Student: The target is a DOMON-like domain-containing protein from Sphingomonas.

Target sequence: MRGGKRHAIATAMTLLVRHPDTPPGAIHAVDGEIVRIDGGVIATFRAIGRIDELVVPDPAAPERTDDLWRHTCFELFVQGEGSAYREFNLSPSTQWAAYEFDAHRAGMREALADVDIECSRDSSGLSLIATVRSEIPNPAHVALTAVIEERDGQLRYWALAFAPGAPDFHAEATRAMFLDGVDGQ

Starting minibinder: MRYRLLSEEEAREILREAGIDLDEELPLFFSEEIEVRGRTYKVLIIYDDKNGKPKALNVLEREENR

Here is the predicted structure of the unmutated complex.
Amino acid sequence: MRGGKRHAIATAMTLLVRHPDTPPGAIHAVDGEIVRIDGGVIATFRAIGRIDELVVPDPAAPERTDDLWRHTCFELFVQGEGSAYREFNLSPSTQWAAYEFDAHRAGMREALADVDIECSRDSSGLSLIATVRSEIPNPAHVALTAVIEERDGQLRYWALAFAPGAPDFHAEATRAMFLDGVDGQ
Amino acid sequence: MRYRLLSEEEAREILREAGIDLDEELPLFFSEEIEVRGRTYKVLIIYDDKNGKPKALNVLEREENR
Repeated sequence: MRGGKRHAIATAMTLLVRHPDTPPGAIHAVDGEIVRIDGGVIATFRAIGRIDELVVPDPAAPERTDDLWRHTCFELFVQGEGSAYREFNLSPSTQWAAYEFDAHRAGMREALADVDIECSRDSSGLSLIATVRSEIPNPAHVALTAVIEERDGQLRYWALAFAPGAPDFHAEATRAMFLDGVDGQ
Repeated sequence: MRYRLLSEEEAREILREAGIDLDEELPLFFSEEIEVRGRTYKVLIIYDDKNGKPKALNVLEREENR
């Protein structure tokens, strides 16, 4: 029984689903959440399971880096105007990437962003918090996704939702979360 | 919901008022929403797996709470 100044509230973390084209593994749950702050968002992710089977990129200098998705990587997609969108790749190494697209996988170029990542782990899980300072539309549809690499050499794809067919984090259907802002949505 | 990210000094004051002791054994990832003096805060803390000290200390004040 608790008293005093604090009242605990249920977590806002949302479960991701594993794409059925990828097999079950030692990581049995992935969840995430996103909150809007001034100048950007904070995205939080957890991978839960036998961490000793998870392949975690080694720590590296925090900097923009391509191809992070080839290994364990968390990602944020943000719908823009029309078919445009941005992709943020968030590595446990603290490396990151930000891209913007004119349409599905088209017109890719670096997006302006400043990203700060902290990551920690124990025997039951890995947690990552990313502060992403970038222009984020208000309101916005977003996707939270993860590439989970395990020692069996297979990548597993997790997202809030998937379009029919093969895993495709870039599909509009994956942007299943609505991020509203202070200005009334 | 929009939040204001508190400075480290502000964050530590809110945590102290809430009775959250950063030097006590907490989960490696600590996530709670709390109320202090009628305002709602989201607390997100990651501890360093090697020394048990805070690695990320985010206290977020909910801007619609008055």

All structures and binding effects here are computed predictions, not experimental findings.

Does Leu28→Pro in the binder enhance affinity?

Tutor: No, predicted affinity is comparable. In this loop, leucine rests against target Arg121 and Asp122, while proline keeps only Asp122. Binder Glu33 gains a backbone hydrogen bond to target Ile9. The starting design remains the parent sequence, the best so far.

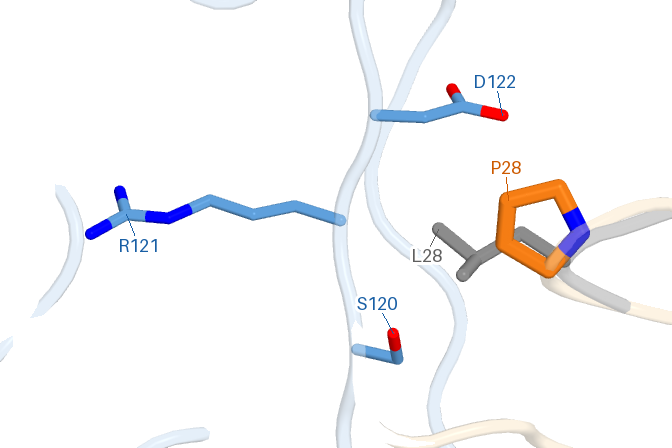
Leu28→Pro, with the old side chain gray, the new one orange, and target Ser120, Arg121 and Asp122 blue. Each close-up shows one of several predicted models, with close polar atoms joined by dashes; the text goes by what most predictions agree on, which may be fewer bonds.

Student: What is the net effect of Leu28→Ala + Val43→Ile + Lys53→Arg + Leu60→Glu?

Tutor: A large predicted loss, with no reliable bound arrangement. Leu60, on binder strand 4, lies against target Ile42 in the parent sequence. A charge probably suits that hydrophobic spot poorly, but any of these replacements could contribute.

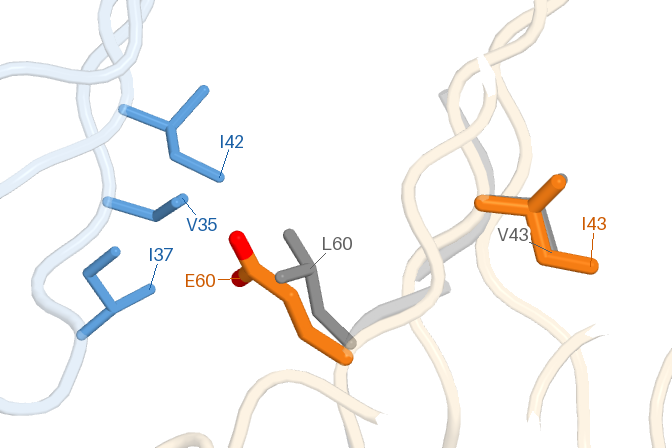
Leu60→Glu and Val43→Ile, overlaid on the parent's pose, near target Val35, Ile37 and Ile42.

Student: Does Asn58→Lys leave affinity intact?

Tutor: Predicted affinity actually increases greatly. On strand 4, asparagine only grazes target Ile42 and Ile129, whereas the longer, positive lysine forms a salt bridge with target Asp116, plausibly explaining the gain. Binder Glu33 and Glu35 also gain backbone hydrogen bonds to target Ile9 and His7. This candidate becomes the parent sequence.

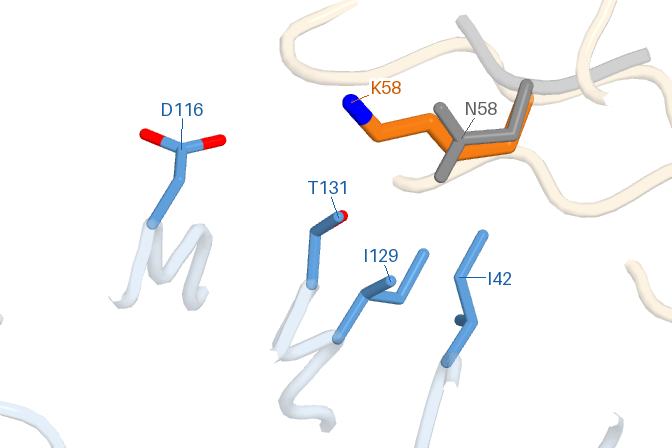
Asn58→Lys with target Ile42, Asp116, Ile129 and Thr131.

Student: Any binding penalty from Arg2→Glu + Leu44→Ile + Ile46→Val + Ala56→Gly?

Tutor: Yes, a predicted penalty. Binder position 2 trades a salt bridge with target Asp38 for a like charge beside it. The shorter Val46 loses target Ser127 and Leu128, and Gly56 hardly reaches target Glu118. Repulsion and thinner packing may both matter.

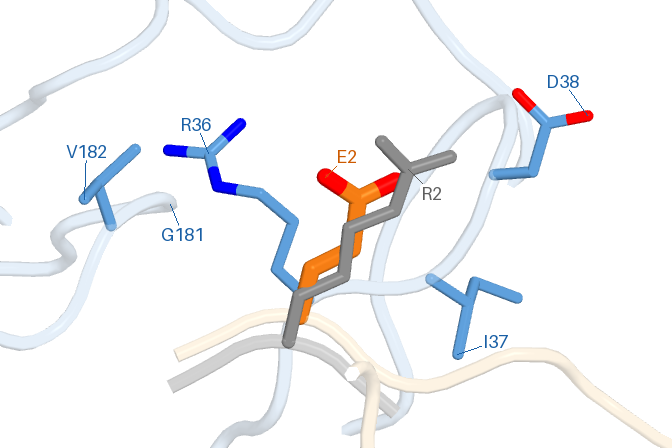
Arg2→Glu with target Arg36, Asp38 and Val182.

Student: With Tyr3→Gln + Leu28→Lys + Glu33→Asn + Asp49→Val, would the complex be more or less stable?

Tutor: Less stable, as modelled. Binder positions 3 and 33 keep their backbone hydrogen bonds, but loop positions 28 and 49 both lose target Arg121. Binder Lys42 also stops packing against target Glu33 and Val35. No single replacement can be blamed.

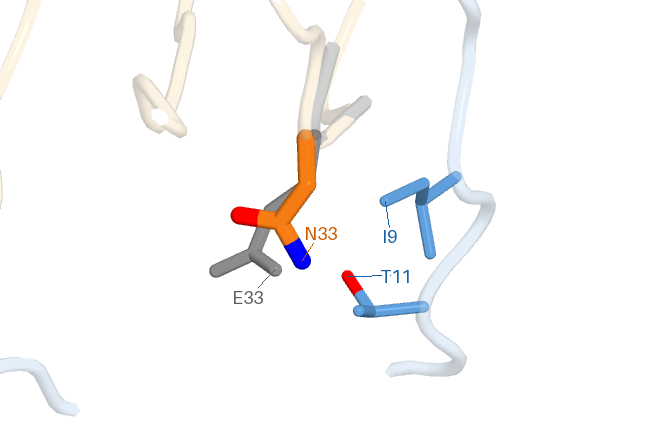
Binder Glu33→Asn with target Ile9 and Thr11.

Student: Judge the Glu32→Asp candidate: does binding drop?

Tutor: No, predicted binding holds steady. This strand 2 glutamate only brushes target Arg6, Ala8 and Thr11, and aspartate settles against Ala8. Keeping the charge at a lightly engaged position probably changes little.

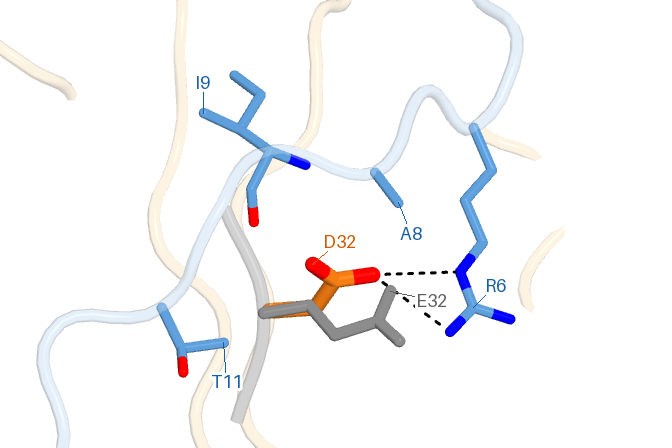
Glu32→Asp with target Arg6, Ala8 and Thr11.

Student: Does Asp48→Leu enhance affinity over the parent sequence?

Tutor: No, predicted affinity is sharply diminished, and the binder cannot be placed with confidence. Asp48, on binder strand 3, scarcely meets target Ser120, so contacts don't explain this. The aspartate might support the binder's own shape near the following loop.

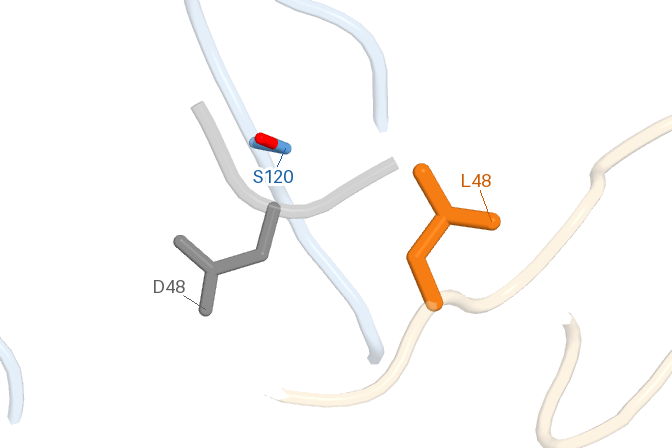
Asp48→Leu, overlaid on the parent's pose, near target Ser120.

Student: What is the net effect of Leu5→Ile + Phe29→Tyr + Lys55→Tyr + Lys58→Phe?

Tutor: A net loss in computed binding. Binder Tyr29 keeps phenylalanine's partners, and Ile5 meets target Ile37 and Ile42. The aromatics at 55 and 58 add packing but give up a hydrogen bond to the target's Cys119 backbone and the salt bridge to its Asp116. Those polar links may be worth more.

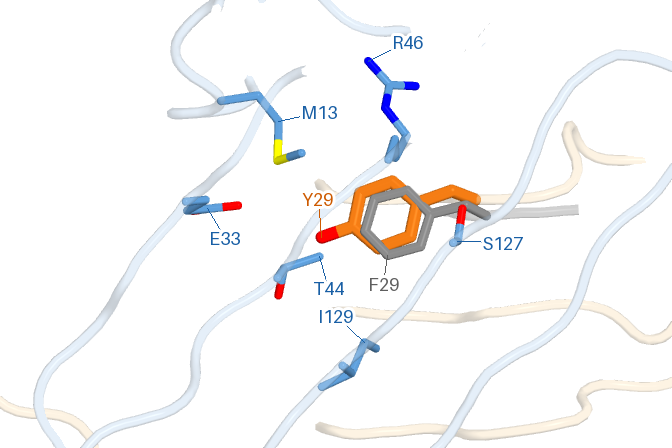
Phe29→Tyr with target Met13, Thr44, Arg46, Ser127 and Ile129.

Student: Does Ile46→Leu leave affinity intact?

Tutor: More than intact: it is predicted to increase. This strand 3 side chain keeps target Ser120 and shifts from Ser127, Leu128 and Ile129 to Glu118 and Cys119. Leucine branches farther from the backbone, which may fit better here. This becomes the parent sequence.

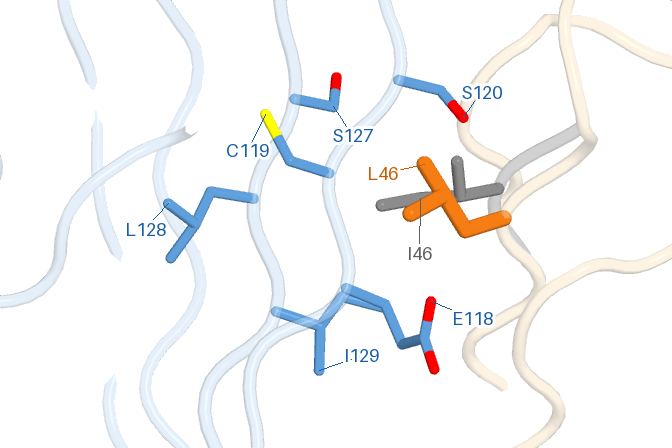
Ile46→Leu with target Glu118 to Ser120 and Ser127 to Ile129.

Student: Any penalty from Ala18→Ser?

Tutor: None predicted, and no bonus either. In the binder's helix, alanine skims target Arg6, while serine lies against it and makes a backbone hydrogen bond. The added contact apparently brings little, and alanine stays.

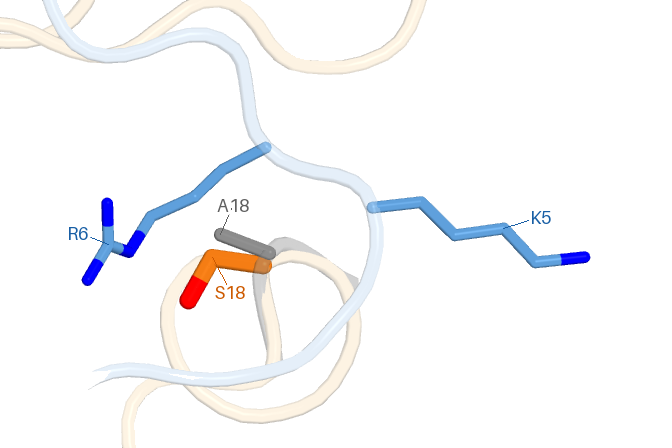
Ala18→Ser with target Lys5 and Arg6.

Student: Would Leu28→Pro + Phe30→Ile + Asp49→Gln + Pro54→Leu make the complex more or less stable?

Tutor: More stable, by prediction. Binder positions 28 and 49 lose target Arg121, and 30 and 54 have no lasting target contact before or after. Elsewhere, binder Ser31 gains a hydrogen bond to target Glu33, and binder Leu44 and Leu46 pick up target Ile129. The binder may seat itself differently, though no single replacement earns the credit. All four enter the parent sequence.

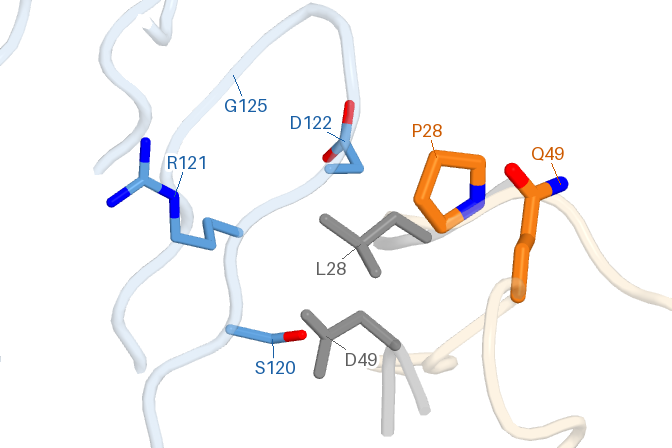
Leu28→Pro and Asp49→Gln with target Ser120, Arg121 and Asp122.

Student: Judge Glu35→His: does binding drop?

Tutor: No, it is expected to hold steady. Either side chain at this strand 2 position only grazes target His7. Binder Ser31 gains hydrogen bonds to target Thr11, while binder Phe29 loses target Ser127. The parent sequence is unchanged.

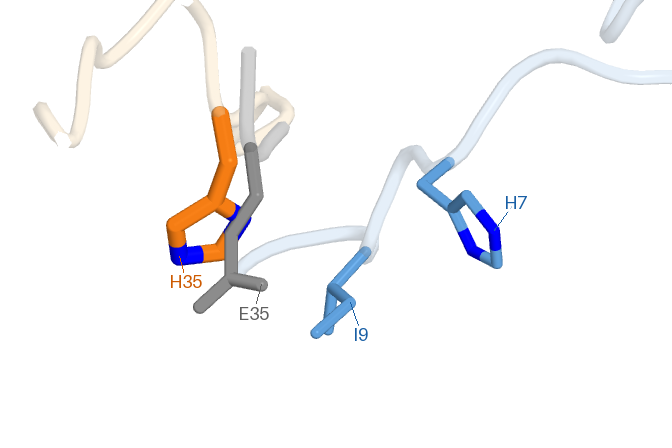
Glu35→His with target His7 and Ile9.

Student: Does the Arg2→Glu + Ala18→Pro + Ser31→Ala + Glu33→Met candidate show enhanced affinity?

Tutor: No, modelled affinity is diminished. Binder Glu2 again puts negative charge near target Asp38. Pro18 loses target Arg6, Ala31 lacks the hydroxyl to bond with target Glu33, and Met33 loses the backbone pairing with target Ile9. Each is a plausible cost.

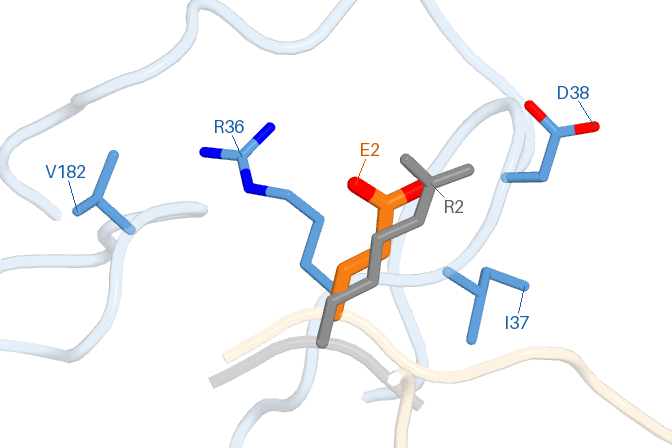
Arg2→Glu with target Arg36, Ile37 and Asp38.

Student: What is the net effect of Lys58→Glu?

Tutor: A predicted loss. In this parent sequence, the lysine forms its salt bridge with target Glu118. Glutamate forfeits it and merely brushes target Thr131. Together with the gain from Asn58→Lys, this suggests that the target's acidic Asp116 and Glu118 favor a positive partner.

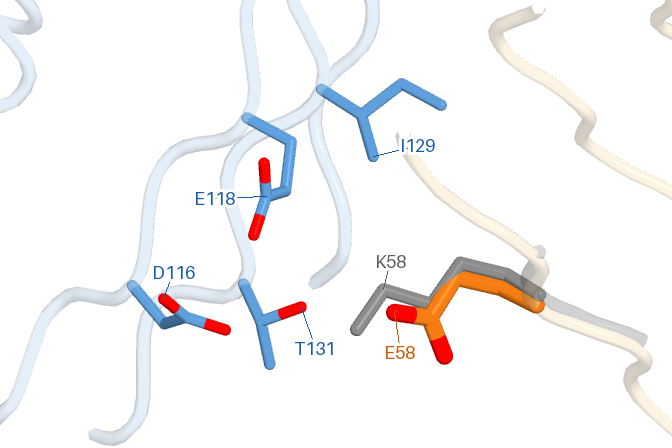
Lys58→Glu with target Asp116, Glu118 and Thr131.

Student: Does Leu46→Ile leave affinity intact?

Tutor: Yes, computed affinity is intact. Isoleucine gives up target Glu118 and Cys119, gains Ser127, and keeps Ser120 and Ile129. Leucine's earlier advantage may therefore depend on the surrounding sequence. Leucine stays.

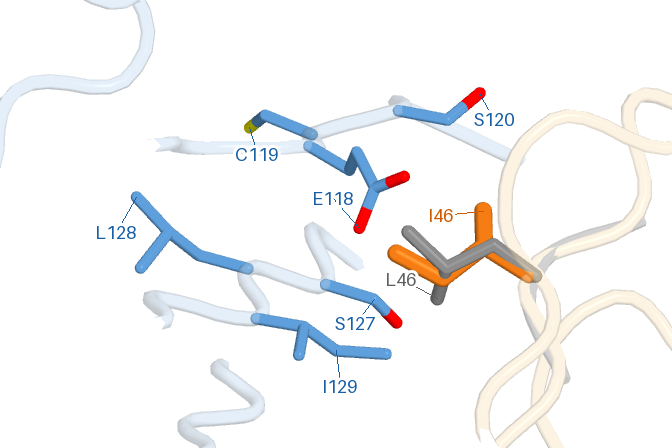
Leu46→Ile with target Glu118 to Ser120 and Ser127 to Ile129.

Student: Which design is best overall?

Tutor: The one carrying Leu28→Pro + Phe30→Ile + Ile46→Leu + Asp49→Gln + Pro54→Leu + Asn58→Lys. It is predicted to bind far better than the start, with a confidently modelled interface.

Its sequence: MRYRLLSEEEAREILREAGIDLDEELPPFISEEIEVRGRTYKVLILYDQKNGKLKALKVLEREENR

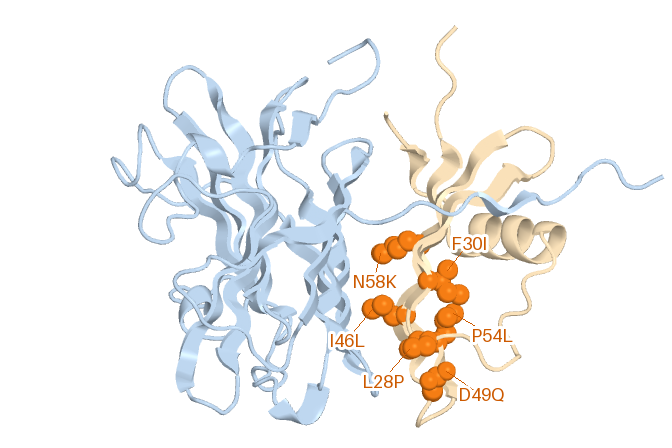
The final complex, with the target pale blue, the binder pale orange, and side chains that differ from the start as orange spheres.

Student: What does this target want from a binder?

Tutor: The predictions most clearly favor lysine at binder position 58, facing target Asp116 and Glu118. They also favor leucine at 46, against the target strand around Ser120, though isoleucine does about as well in the final sequence.

The best design keeps hydrophobic packing from Leu5 and Leu60 onto target Ile42, from Leu44 onto target Ile129, and from Phe29 onto target Met13, Thr44 and Arg46. Binder Ser31 and Lys42 offer a hydroxyl and a positive charge to target Glu33, and binder Lys55 bonds to the target's Cys119 backbone. Binder positions 3 and 33 pair through their backbones with target Arg36 and Ile9. None of these positions is tested alone.

The predictions disfavor glutamate at 58 and leucine at 48. Less certainly, because other replacements come with them, they also disfavor glutamate at 2, near target Asp38, and at 60, beside target Ile42.